# Substitutions in a minibinder for PTS system transporter subunit IIA

The target is bacterial PTS system transporter subunit IIA: MDLSSMVNQKLVQFEYQAASKDEVIRSVGQMMAEAGIVNDKEKYIEAVFKRETECATGIGMGVAIPHCKSDAVNDAAFALIKLKNPIEWGSLDGEPVKFVIQLAAPDSADNVHLRMLSQLARDLMDDDFRDGLLCASSIEDIKKCFKKGD

The starting binder is: NQAELERRVLELGKRIERIIDKADPNDIDFAIGRLAVKNLRKAVEKGSSKLAVQLKYLEKLYKFLDKKLNQ

The two are predicted to dock like this:
């Protein structure tokens, strides 16, 4: 299993327009529910907000990684959301976010899936990987970024 | 001042790294924390003008990760 095989077309947006962090997190929760990833949309969204309030997940360089581990999640997954306009996220570098990777992990997630999701977070700090994702215009482009990052 | 902010960021970063070194490296919160400390160390090296904001972020990160490690 690799990250490229986890890419879900239903969870990818290339020019998403949203007014706020809250709207993005809620909208992705809706996408997760429609894709069958979460079985309780509101519980998942609430868990993501709870995690976000502990310490904002804006990790710098325009990237945020809102996430949770919850029994509202059926399958480990991530959404890849390129924002049309930057959004304030309380990021560690004080800059707004342009790219959101929102994660969902079941409470029963095994270490293999958790390692893959944490590896994605680490890969996003690689300039070439991040720039490749920011320039991607198709699912195939995104999958190529994951395979080249290998 | 700038020098004091730099010292405080580096010192708090070391405290956070000691927490992370005791934790599962594949837990996403601890993985993000290590990346955050690395990024802020680079910001100090480059003379970032945003160290006051970044220090506040690190204080929240420290409290969160310390709490999570001890649960």
């Amino acid at each position: 299993m690799d990250l490229s095989s986890m890419v879900n077309q239903k969870l990818v947006q290339f020019e998403y327009q949203a007014a706020s962090k809250d709207e993005v997190i809620r909208s992705v929760g809706q996408m997760m529910a429609e894709a069958g990833i979460v079985n309780d949309k509101e519980k998942y969204i609430e868990a993501v907000f709870k995690r976000e309030t502990e310490c904002a997940t804006g990790i710098g360089m325009g990237v945020a990684i809102p996430h949770c581990k919850s029994d509202a999640v059926n399958d480990a997954a991530f959404a890849l959301i390129k924002l049309k306009n930057p959004i304030e996220w309380g990021s560690l570098d004080g800059e707004p976010v342009k790219f959101v990777i929102q994660l969902a992990a079941p409470d029963s997630a095994d270490n293999v899936h958790l390692r893959m999701l944490s590896q994605l977070a680490r890969d996003l700090m690689d300039d070439d990987f991040r720039d490749g994702l920011l320039c991607a215009s198709s699912i195939e482009d995104i999958k190529k970024c994951f395979k080249k990052g290998d | 001042n700038q020098a004091e902010l730099e010292r405080r960021v580096l010192e708090l970063g070391k405290r956070i790294e000691r927490i992370i070194d005791k934790a599962d490296p594949n837990d996403i919160d601890f993985a993000i924390g290590r990346l955050a400390v690395k990024n802020l160390r680079k910001a100090v090296e480059k003379g970032s003008s945003k160290l006051a904001v970044q220090l506040k972020y690190l204080e929240k990160l420290y409290k969160f990760l310390d709490k999570k490690l001890n649960q």

All structures and binding outcomes here come from computation, not measurement.

## Trial 1: A43M

Problem: Binder A43, in helix 2, has no consistent contact with the target. What happens when it becomes methionine?

Solution: Predicted binding is stronger. M43 rests against L92 and D93 in a target loop, so its length probably bridges a gap that alanine leaves open. This variant becomes the template, the best design so far and the basis for further substitutions.

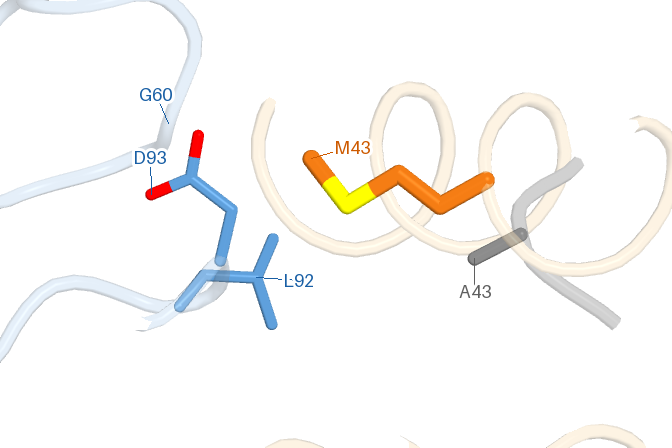
A43M near target G60, L92 and D93, with the old side chain gray, the new one orange and target residues blue. These views use one predicted model apiece and draw its polar contacts as dashes; a bond that most other predictions lack is treated as absent in the text.

## Trial 2: I32V

Problem: In helix 2, binder I32 lies against target I65. Does shortening it to valine matter?

Solution: The modelled interaction is about the same, and I32 stays. V32 touches target H67 instead, suggesting that a slightly smaller branched, nonpolar side chain also fits here.

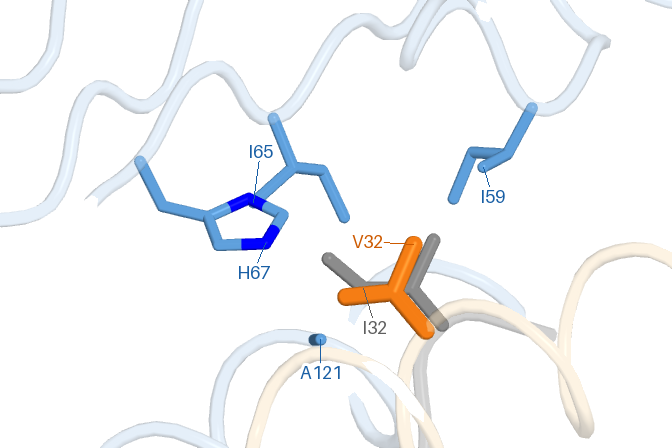
I32V beside target I59, I65, H67 and A121.

## Trial 3: K38H

Problem: Binder K38, in helix 2, makes no lasting target contact. How does histidine compare?

Solution: The calculation favors it, and K38H joins the template. H38 packs against target M125 and hydrogen-bonds to its backbone. Binder R34 and K42 also gain contacts with that methionine, and K42 reaches target M61. The compact ring may hold a hydrogen-bonding group in place better than flexible lysine does.

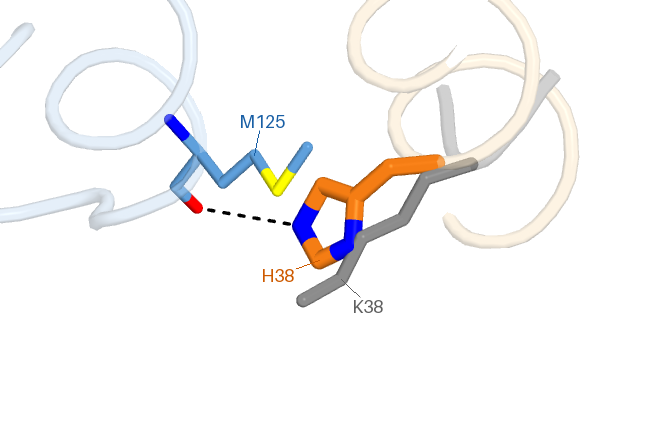
K38H next to target M125.

## Trial 4: K60I

Problem: Binder K60, in helix 3, only grazes target E54 and C55. What does isoleucine do here?

Solution: Predicted binding hardly changes, so the template keeps K60. Binder I60 and F64 gain contact with target C55, while binder K67 loses its salt bridge to target E54. The gain and loss may cancel.

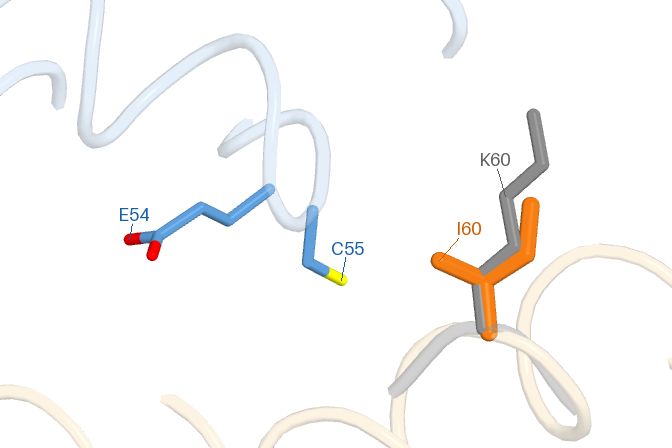
K60I with target E54 and C55.

## Trial 5: P25D and I32Y

Problem: The backbone of binder loop residue P25 hydrogen-bonds to target R122, and binder I32 touches target I65 and H67. What follows when they become aspartate and tyrosine?

Solution: The modelled interaction gets much weaker, and neither is kept. D25 loses the hydrogen bond and merely brushes target S118. Y32 contacts target T57, I59, I65 and H67 and bonds to the A56 backbone, but binder D29 stops packing against target R51, and binder K42 loses contacts too. The bulky ring may displace its neighbors, or removing proline may loosen the loop; this trial cannot separate the two.

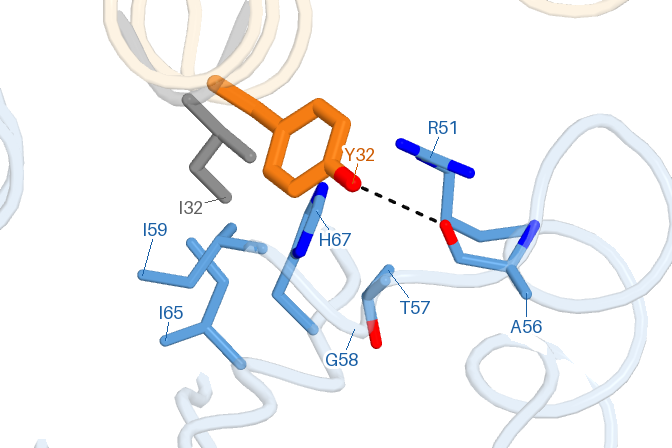
I32Y among target A56, T57, I59, I65 and H67.

## Trial 6: H38L

Problem: Binder H38 touches target M125 and hydrogen-bonds to its backbone. What is the effect of leucine?

Solution: This substitution is expected to hurt, so H38 remains. L38 finds no steady partner, and binder R34 also leaves target M125. Although leucine is a reasonable neighbor for methionine, its side chain cannot form a hydrogen bond, which likely contributes.

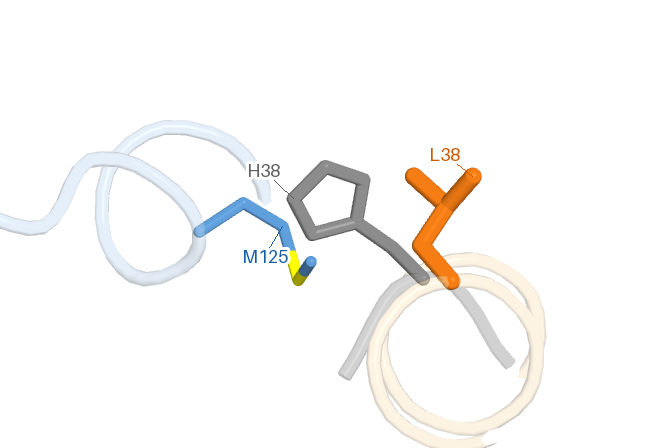
H38L beside target M125.

## Trial 7: D29E and H38R

Problem: Binder D29, in helix 2, packs and forms a salt bridge with target R51 and hydrogen-bonds to target H67. Binder H38 engages target M125. How do glutamate at 29 and arginine at 38 fare together?

Solution: Predicted binding is weaker, and the template stands. E29 keeps aspartate's interactions. R38 still touches target M125, but neither it nor binder K42 bonds to that backbone. Those lost bonds are a plausible cause, though the longer acid could share the blame.

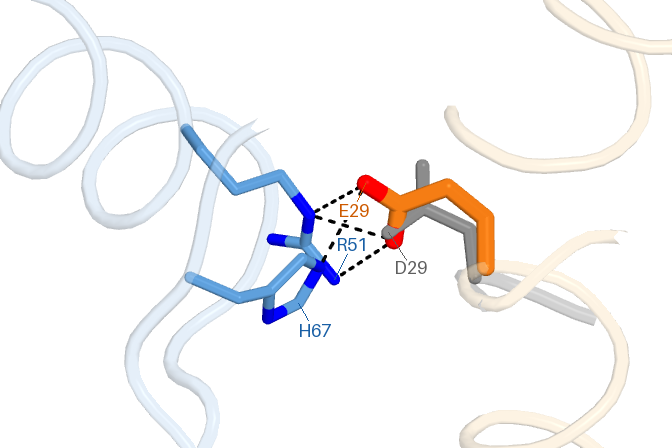
D29E with target R51 and H67.

## Trial 8: N26D

Problem: Binder loop residue N26 rests on target L114 and R115. What does the negative charge of aspartate change?

Solution: The calculation shows no clear preference, and N26 is retained. D26 keeps both contacts and adds a salt bridge to target R115. The attraction may only repay the cost of drawing charged groups away from water.

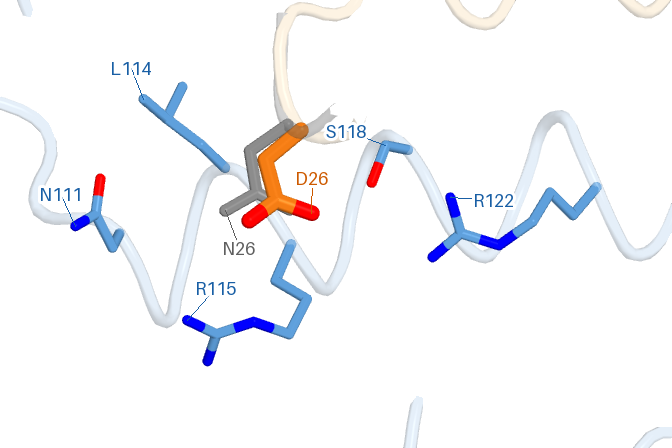
N26D near target N111, L114, R115, S118 and R122.

## Trial 9: Y57M

Problem: From helix 3, binder Y57 contacts target C55, S91 and L92 and hydrogen-bonds to the A56 backbone. What happens with methionine?

Solution: The substitution is predicted to diminish binding and is set aside. M57 holds target S91 and L92 but loses C55 and the hydrogen bond; binder K67 also loses its salt bridge. Tyrosine's rigid ring and hydroxyl seem suited to spanning the two target loops.

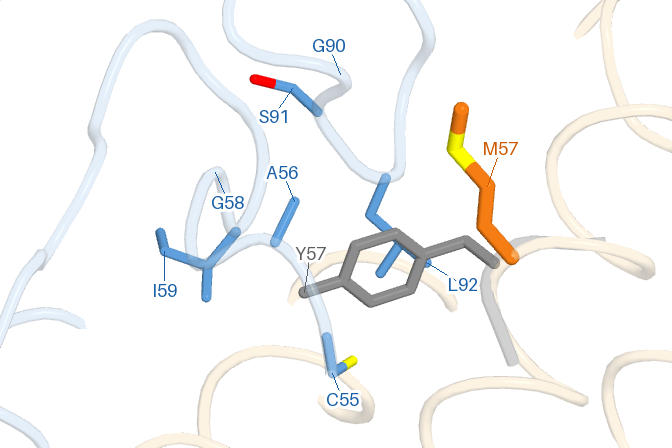
Y57M among target C55, A56, S91 and L92.

## Trial 10: R34M

Problem: Binder R34, in helix 2, leans on target M125. Does methionine alter the prediction?

Solution: Modelled binding stays about level, and R34 is kept. M34 touches the same residue, although binder K42 loses its hydrogen bond there. The contact at 34 probably depends on the side chain's nonpolar stretch more than on charge.

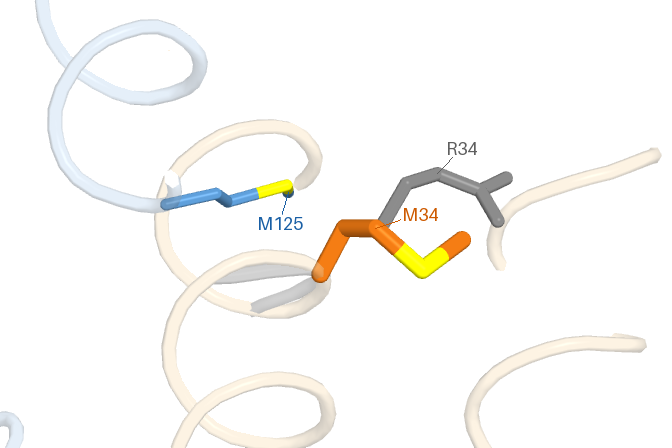
R34M alongside target M125.

## Trial 11: D29L

Problem: Binder D29 pairs with the positive charge of target R51 and hydrogen-bonds to target H67. How does leucine, similar in shape but nonpolar, compare?

Solution: It is strongly disfavored by the calculation, and D29 stays. The binder can no longer be placed reliably on the target, so new contacts cannot be described. Leucine can make neither polar interaction, which suggests that the carboxylate anchors this part of the interface.

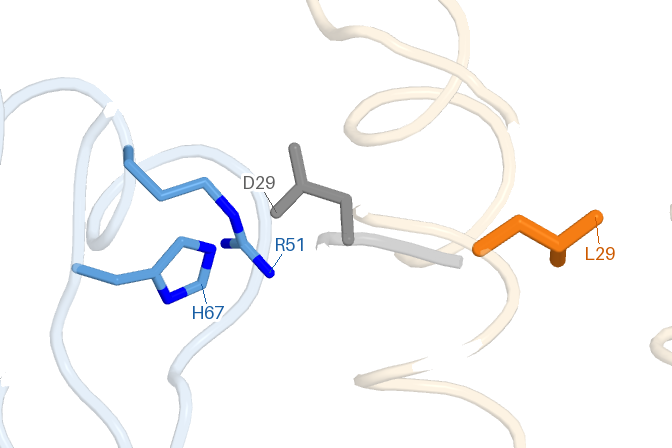
D29L overlaid on the template's pose, beside target R51 and H67.

## Trial 12: N39T and L61Q

Problem: Binder N39, in helix 2, hydrogen-bonds to the backbone of target I59 and touches target M61. Binder L61, in helix 3, touches target C55. What do threonine at 39 and glutamine at 61 bring?

Solution: Together they are expected to hurt, and both are dropped. Each keeps the old contacts, and T39 adds target L92. However, binder I28, I32 and L35 lose contact with target L117, H67 and A121, respectively. Helix 2 may sit less snugly, but neither substitution can be singled out.

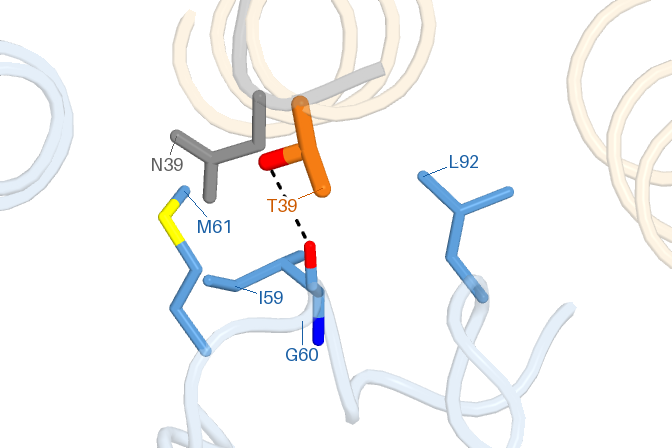
N39T near target I59, G60, M61 and L92.

## Trial 13: L35M

Problem: Binder L35, in helix 2, sits among target I59, A121, L124 and M125. How does methionine fare in this nonpolar patch?

Solution: The modelled interaction gets weaker, leaving L35 in the template. M35 keeps these partners and adds target I65, but binder R34 and K42 lose their contacts with target M125. Branched leucine may fill the space with less disturbance to its neighbors.

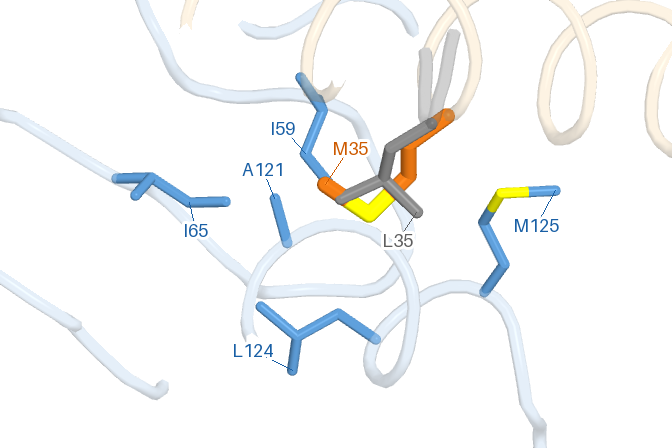
L35M amid target I59, I65, A121, L124 and M125.

## Trial 14: K60V

Problem: Binder K60 lies just within reach of target E54 and C55. What results from valine?

Solution: Predicted binding is essentially unchanged, as is the template. As with isoleucine, binder residues 60 and 64 gain contact with target C55, while the salt bridge from binder K67 disappears. The trade again appears even.

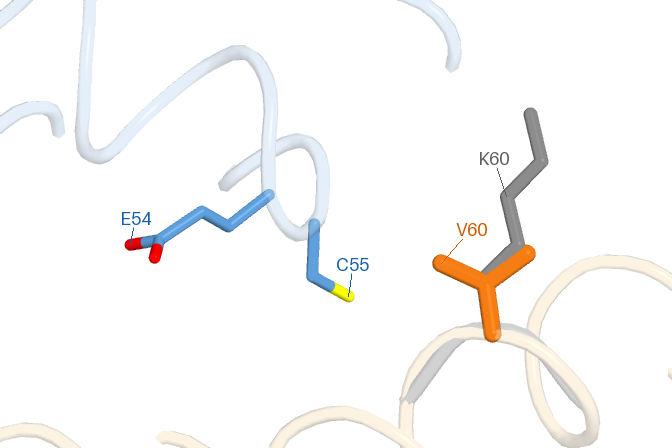
K60V beside target E54 and C55.

## Trial 15: H38M

Problem: Binder H38 both packs against and hydrogen-bonds to target M125. What if it becomes methionine?

Solution: The calculation disfavors the change, so histidine stays. M38 makes no persistent target contact, and binder K42 and M43 lose touch with target M61. Of the residues tried at 38, only histidine bonds to the target backbone, a likely source of its advantage.

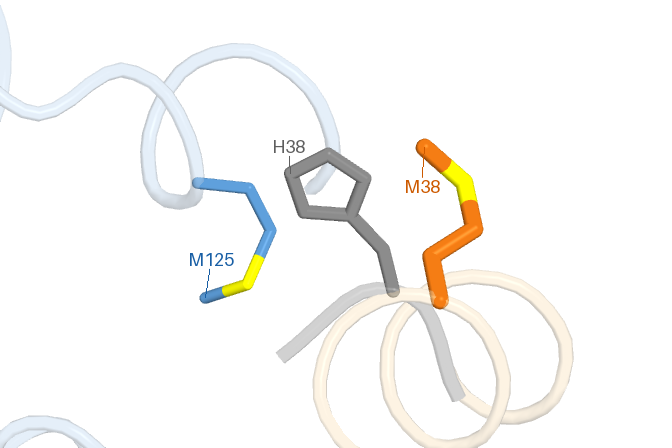
H38M with target M125.

## Trial 16: I28L

Problem: Binder I28, in helix 2, contacts target H67 and L117. Does its isomer leucine behave differently?

Solution: The modelled interaction is about as strong, and I28 is retained. L28 keeps both partners and adds target L103, while binder N26 gains a hydrogen bond to target S118. The contacts do not explain why these additions bring no benefit.

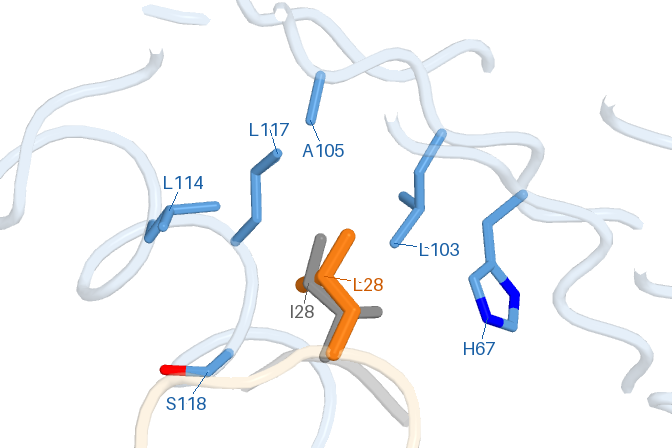
I28L near target H67, L103, L117 and S118.

## Trial 17: L40A and Q54A

Problem: Binder L40 in helix 2 and Q54 in helix 3 both touch target L92. What happens when both become alanine?

Solution: The pair is predicted to boost binding and enters the template. Both alanines still touch target L92, and A54 forms a backbone-to-backbone hydrogen bond with it. Binder M43 and L58 gain contact with L92 too, and binder K50 meets target D93, although M43 leaves target G60 and M61. Smaller side chains may let the target loop settle closer between the helices. Each substitution's share is unknown.

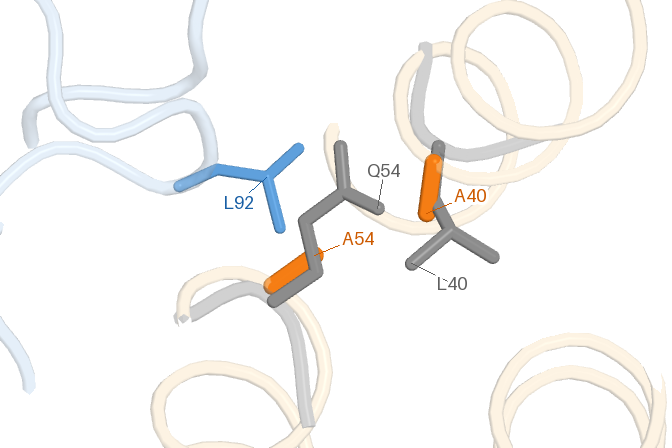
L40A and Q54A around target L92.

## The design with K38H, L40A, A43M and Q54A

The best design overall carries these four substitutions, and its predicted binding is far stronger than that of the starting binder.

Its sequence is: NQAELERRVLELGKRIERIIDKADPNDIDFAIGRLAVHNARKMVEKGSSKLAVALKYLEKLYKFLDKKLNQ

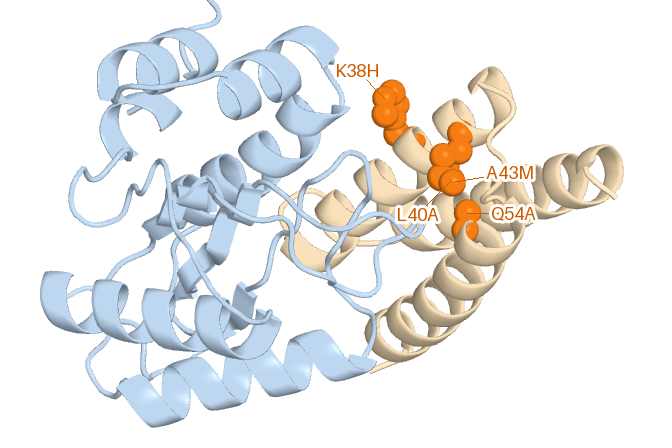
The whole final complex, with the target pale blue, the binder pale orange and side chains that differ from the start as orange spheres.

## What this target wants from a binder

Along binder helix 2, the predictions favor nonpolar packing flanked by well-placed polar groups. Aspartate at 29 engages target R51 and H67, while histidine at 38 and asparagine at 39 bond to the target backbone. Branched nonpolar residues supply the packing: isoleucine or leucine at 28, isoleucine or valine at 32, and leucine at 35.

Around target L92, the calculation prefers both reach and room: methionine at binder position 43, alanines together at 40 and 54, and tyrosine at 57. The substitutions tried at binder positions 26, 34 and 60 make little predicted difference, even when they add contacts.

The predictions argue against replacing the acid at 29 with a nonpolar residue, giving up the hydrogen bonds at 38 or 57, and putting methionine at 35. They also disfavor P25D with I32Y, D29E with H38R, and N39T with L61Q, each assessed only as a pair.